# Side-chain replacements in a minibinder against shikimate kinase

The starting design is a largely helical, 84-residue minibinder that lays a short strand alongside a strand of shikimate kinase from Cytophagales and rests its second helix on a neighbouring hydrophobic patch.

Target sequence: MLIFLIGMPGSGKSSVGKQLASEWQIPFVDMDELIEQKAQKSIPTIFEQDGEAHFRRLEQAVLHEIIAQPPTTQVIATGGGAPCFFDNMDRINRAGTSVFIDTPLYTIAQRMTNKSQDRPLYQQADYDAMYQKLVHTFGQRKQFYWQANIFLSATELSVPS

Starting design: EFKLNFKMELSVKLFIAYMKYIIAFDEFLKENGDDFKEESRKEFQEKIFKLFKKYKSDKDLDKTIDDLDKQFDEFIKELKKKLQ

All structures and changes in binding here come from computational assessment of predicted interfaces, not from measurement.

The binder's Met8 and Leu10 make backbone hydrogen bonds with target Phe151, and Met8 also with target Asn149. On helix 2, binder Phe15, Tyr18, Met19, Ile22 and Ile23 cover a surface that includes target Met1, Ile3, Leu20, Trp24 and Ile150.

## Round 1: M8L, E9R, V12M

In the binder's strand, Met8 pairs with the target backbone and Glu9 lies near the like charge of target Asp102. Val12, in helix 2, touches target Glu156 and Leu157.

The variant outperforms the starting design in silico and becomes the parent sequence, on which further replacements are made. Arg9 forms a salt bridge with target Asp102, Met12 reaches target Gln19, Leu20 and Leu152, and Leu10 gains a backbone bond to target Ser153. Turning repulsion into attraction probably helps, although no replacement is tested alone.

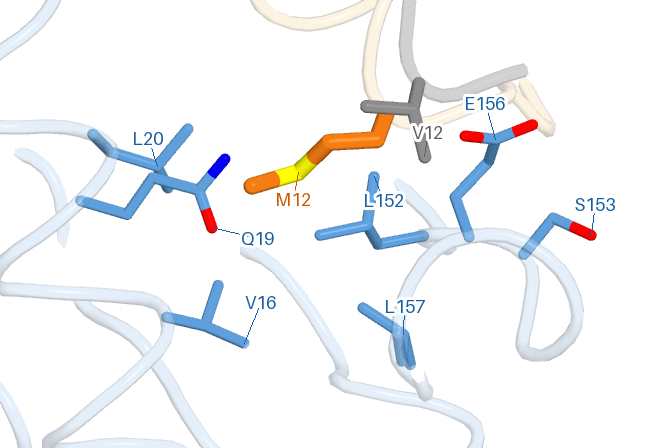
V12M near target Gln19, Leu20 and Leu152, with the old side chain gray, the new one orange and target residues blue. Throughout, dashed lines are the polar contacts of just the one model drawn; only those that persist from model to model count as bonds in the text.

## Round 2: L8D, I16G

Binder Leu8 pairs with target Phe151, while Ile16 in helix 2 lies against target Leu20 and Glu23. In silico, the variant underperforms the parent sequence by a wide margin and cannot be reliably placed. Aspartate is a poor strand former and glycine a poor helix former, so either could unsettle the binding face.

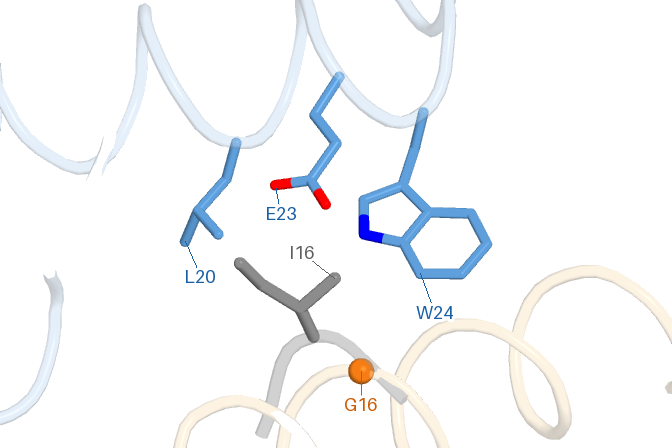
I16G beside target Leu20, Glu23 and Trp24.

## Round 3: N5A, F6S, S11A

Asn5 and Phe6, in the binder's first helix, have no lasting target contact, and loop residue Ser11 only grazes target Leu152, Ser153 and Glu156. The combination greatly underperforms in silico, with no dependable binding geometry. Direct contacts do not explain this; the binder's own fold may be affected.

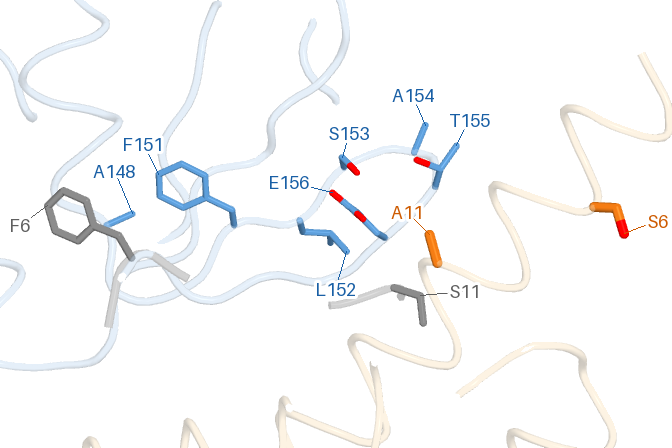
S11A and F6S, with target Phe151, Ser153 and Glu156.

## Round 4: R9N, S11K

These replacements alter Arg9, the partner of target Asp102, and the lightly engaged Ser11. The result underperforms in silico. Lys11 reaches target Thr155 and Glu156, but the binder shifts, losing the salt bridge and the backbone bond to target Ser153. Those losses plausibly outweigh the new contacts.

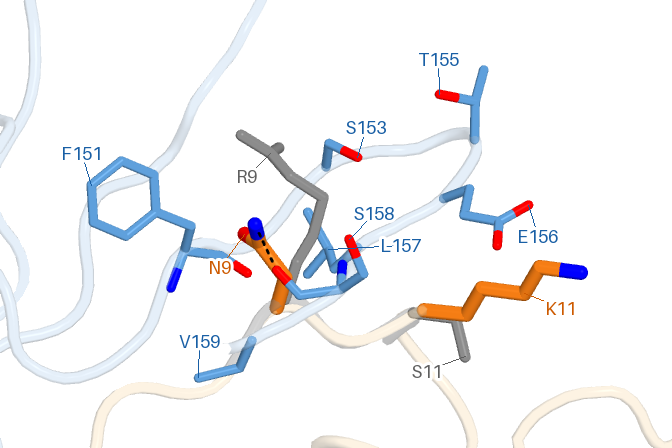
S11K and R9N, with target Phe151, Thr155 and Glu156.

## Round 5: F6Y, M12P, I22M

Binder Phe6 has no regular partner, Met12 touches target Gln19, Leu20 and Leu152, and Ile22 meets target Met1. The variant roughly matches the parent sequence in silico and is not kept. Tyr6 brushes target Asn149, Pro12 contacts target Leu157, and Met22 stays on target Met1. Proline may be tolerated because it falls at the start of the helix.

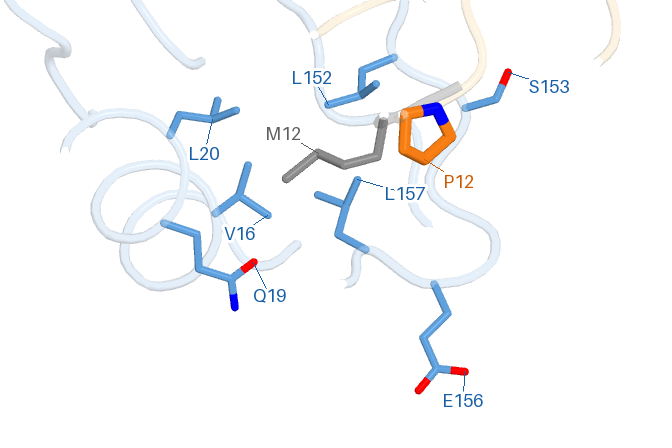
M12P among target Gln19, Leu20, Leu152 and Leu157.

## Round 6: F6V, I16T, M19F

Alongside Phe6, this round changes Ile16, which touches target Leu20 and Glu23, and Met19, which rests on target Ile3 and Trp24. Together the replacements underperform in silico. Phe19 keeps the same partners, Val6 skims target Asn149, and Thr16 hardly reaches the target. Lost packing at position 16 is one possible cause.

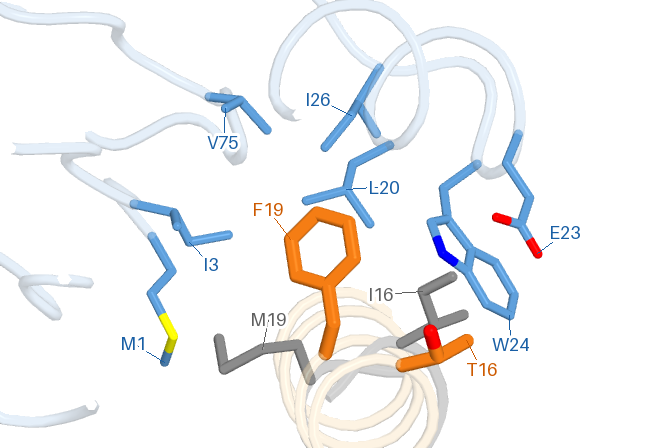
M19F and I16T, with target Ile3, Glu23 and Trp24.

## Round 7: L10Y, I22L

Binder Leu10 bonds to the backbone of target Phe151 and Ser153, and Ile22 touches target Met1. This pair underperforms the parent sequence in silico. Leu22 preserves its contact, whereas Tyr10 leans on target Ile150 without the backbone bonds, and Met12 leaves target Gln19 and Leu20. The larger ring may disturb strand pairing.

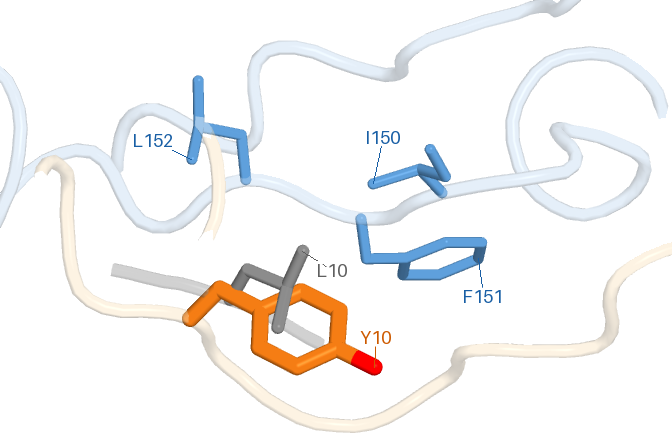
L10Y beside target Ile150, Phe151 and Leu152.

## Round 8: L8W, S11R

Larger side chains replace Leu8, paired with target Phe151, and Ser11, just past the binder's strand. The variant underperforms severely in silico, and its position on the target is uncertain. The added bulk might crowd the strand or the adjoining loop.

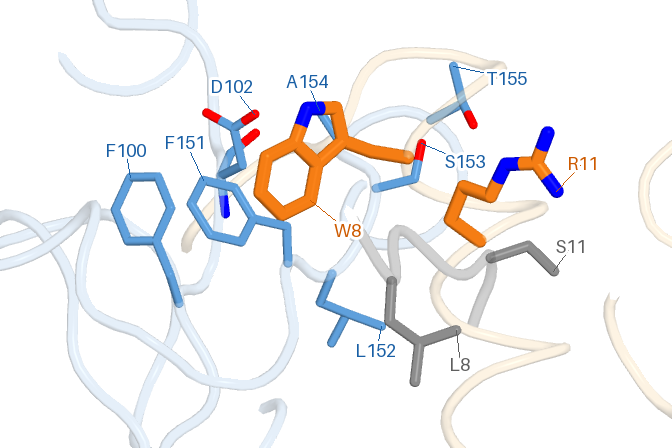
L8W and S11R overlaid on the parent pose, near target Asp102, Phe151 and Ser153.

## Round 9: L8M, S11A

Leu8, bonded to target Phe151, reverts to methionine, and Ser11, at the fringe of the interface, loses its hydroxyl. In silico the design underperforms heavily, yielding no trustworthy pose. Since Met8 supports strand pairing in the starting design, suspicion falls on S11A, shared with round 3. Serine may stabilize the turn into helix 2, though no variant isolates it.

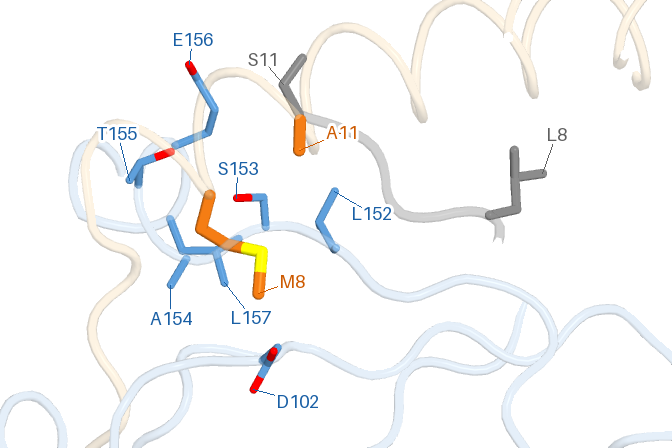
L8M and S11A overlaid on the parent pose, near target Leu152, Ser153 and Glu156.

## Round 10: R9W, L10A, M19F

Binder Arg9 bridges to target Asp102, Leu10 pairs with the target strand, and Met19 covers target Ile3 and Trp24. The new sequence falls far short, underperforming in silico with no reliable placement. Removing the charge while trimming its neighbour may undermine the strand's anchoring.

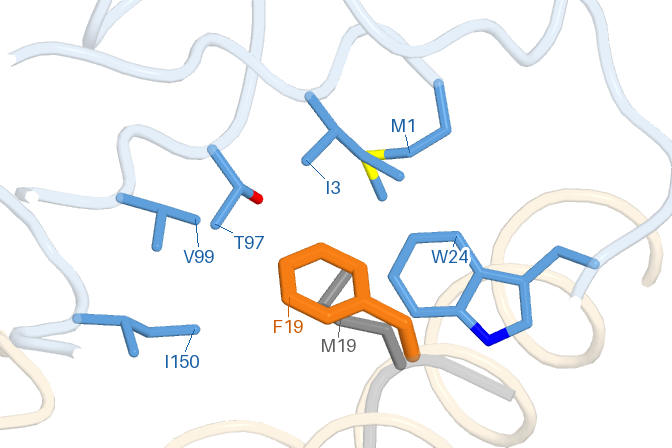
M19F with target Ile3, Trp24 and Val99.

## Round 11: I16S, K37T

Ile16 lies against target Leu20 and Glu23, while Lys37, in a binder loop, has no persistent target contact. The variant outperforms in silico and becomes the parent sequence.

Ser16 hydrogen-bonds to target Glu23, and the binder shifts so that Tyr18 bonds to target Thr97 and Leu10 meets target Ile150, at the cost of some packing by Met12 and Phe15. Thr37 stays off the target. The new polar bonds are a plausible explanation, but the replacements' contributions cannot be separated.

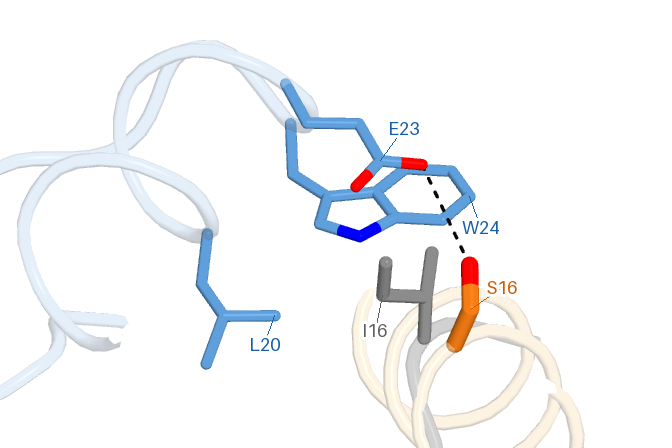
I16S beside target Leu20, Glu23 and Trp24.

## Round 12: L8P, M12Y, F15Y

Leu8 now pairs with target Asn149 and Phe151, Met12 touches target Leu152 and Leu157, and Phe15 sits among target Leu20, Val99, Ile150 and Leu152. This set underperforms in silico. Tyr12 gains a hydrogen bond to target Glu23 and Tyr15 keeps its neighbours, but Tyr18 leaves target Thr97 and Pro8, lacking an amide hydrogen, no longer bonds to target Asn149. The lost bonds may matter more than the gains.

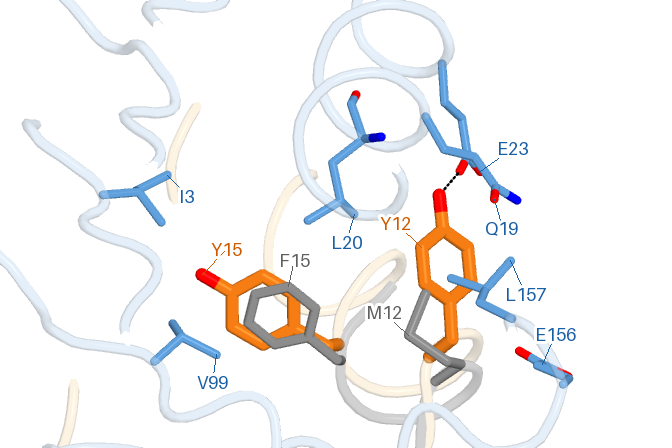
M12Y and F15Y among target Leu20, Glu23 and Val99.

## Round 13: F15L, R41Q

Binder Phe15 occupies the hydrophobic patch around target Val99, and Arg41, in helix 3, contacts target Met1 and Asn93 through Gly96. Outperforming in silico, the variant takes over as the parent sequence.

Leu15 keeps the same partners, Met12 settles against target Val16, Gln19 and Leu20, and Gln41 hydrogen-bonds to the backbone of target Arg94 and Gly96. Either smaller side chain, or both, may allow a closer fit.

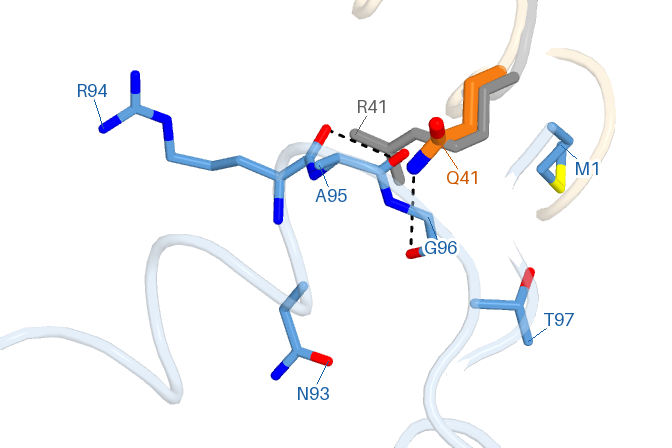
R41Q with target Met1, Arg94 and Gly96.

## Round 14: I22A, F36H, Q45D

Ile22 touches target Met1 and Ile3, loop residue Phe36 also touches target Met1, and Gln45 in helix 3 hydrogen-bonds to target Thr97. The replacements underperform in silico. Ala22 retains only target Met1, while His36 and Asp45 disengage, suggesting a cost from thinner packing and the missing bond.

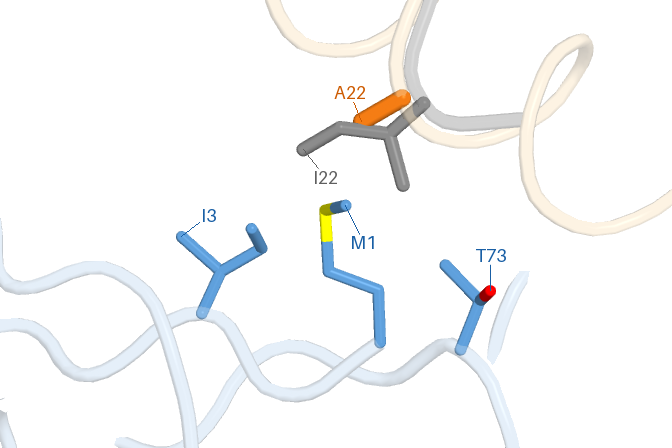
I22A near target Met1, Ile3 and Thr73.

## Round 15: E1H, M19V, F36H

The binder's terminal Glu1 has no stable partner, Met19 rests on target Ile3 and Trp24, and Phe36 on target Met1. Performance in silico is about level, so the parent sequence stays. Val19 keeps its partners and adds target Leu20, Lys3 and Leu4 of the binder gain contacts, and His36 disengages. Phe36 may be dispensable, or its loss offset.

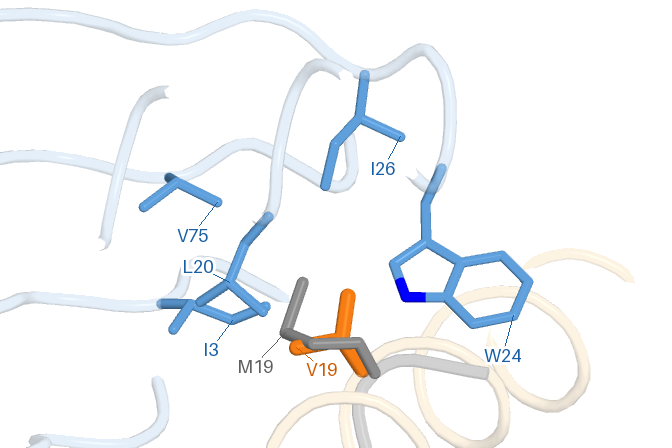
M19V among target Ile3, Leu20 and Trp24.

## Round 16: E1H, Y18F, Q45D

Binder Glu1 is unengaged, whereas Tyr18 and Gln45 both hydrogen-bond to target Thr97. The variant underperforms sharply in silico. The binder moves, none of the new residues holds a target contact, and Leu15 leaves target Leu20. Removing both partners of target Thr97 probably releases an anchor.

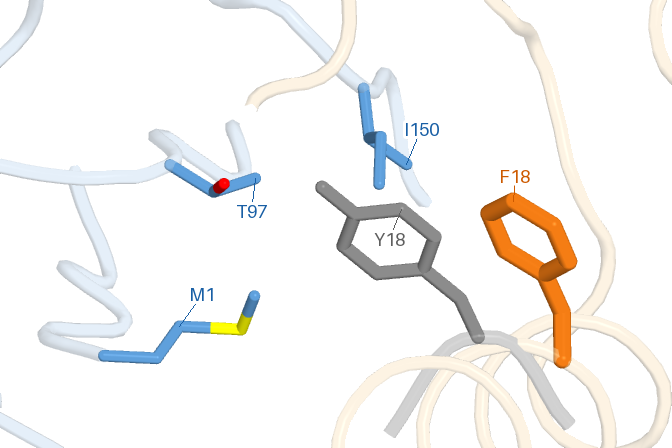
Y18F with target Met1, Thr97 and Ile150.

## Round 17: K7D, Y18E, E38M

Loop residue Lys7 bonds to the backbone of target Trp146, Tyr18 contacts target Thr97 and Ile150, and Glu38 in helix 3 forms a salt bridge with target Arg94. In silico, this design greatly underperforms, and no credible pose emerges. Each replacement could contribute: Asp7 lacks lysine's donor group, Glu18 brings charge to a hydrophobic surface, and Met38 cannot form a salt bridge.

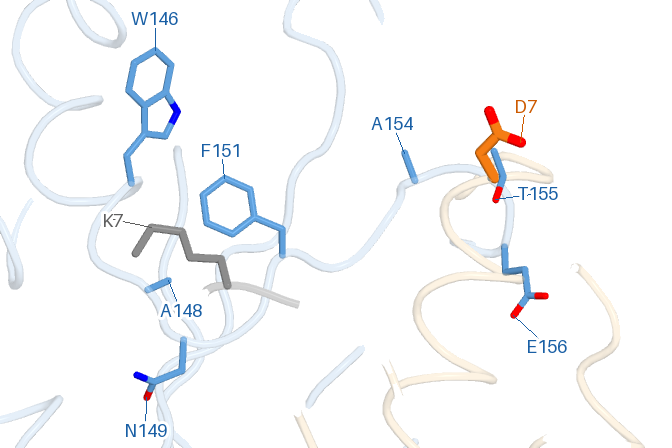
K7D overlaid on the parent pose, near target Trp146, Asn149 and Phe151.

## The resulting design

The best design comes from round 13 and carries M8L, E9R, V12M, F15L, I16S, K37T and R41Q. It far outperforms the starting design in silico, with a confidently predicted interface.

Final sequence: EFKLNFKLRLSMKLLSAYMKYIIAFDEFLKENGDDFTEESQKEFQEKIFKLFKKYKSDKDLDKTIDDLDKQFDEFIKELKKKLQ

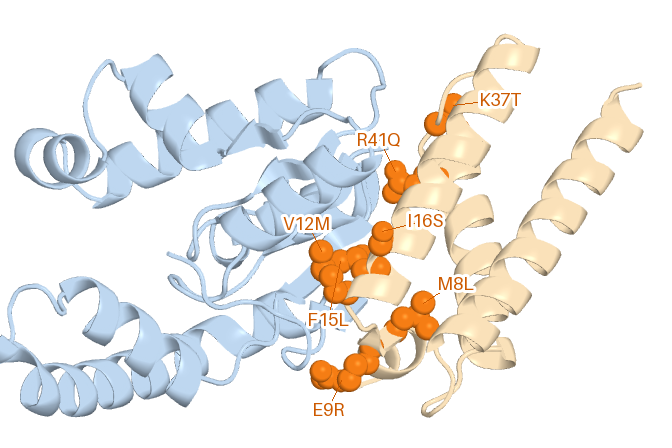
The final complex, with the target pale blue, the binder pale orange and side chains changed from the start as orange spheres.

## What this target wants from a binder

The predictions favor a short strand paired with target Asn149, Phe151 and Ser153, with leucines at binder positions 8 and 10 and arginine at 9 facing target Asp102. On helix 2, they favor aliphatic side chains at 12, 15, 19 and 22 over the hydrophobic patch around target Ile3, Leu20 and Trp24, with some latitude in shape. Polar contacts surround this core: Lys7 to target Trp146, Ser16 to target Glu23, Tyr18 and Gln45 to target Thr97, and Glu38 and Gln41 to target Arg94.

Because replacements come in groups, lessons about single positions remain inferences. The predictions argue against replacing binder Ser11 despite its faint contacts, disturbing the paired strand, giving up the positive charge at position 9, or removing the hydrogen bonds to target Thr97.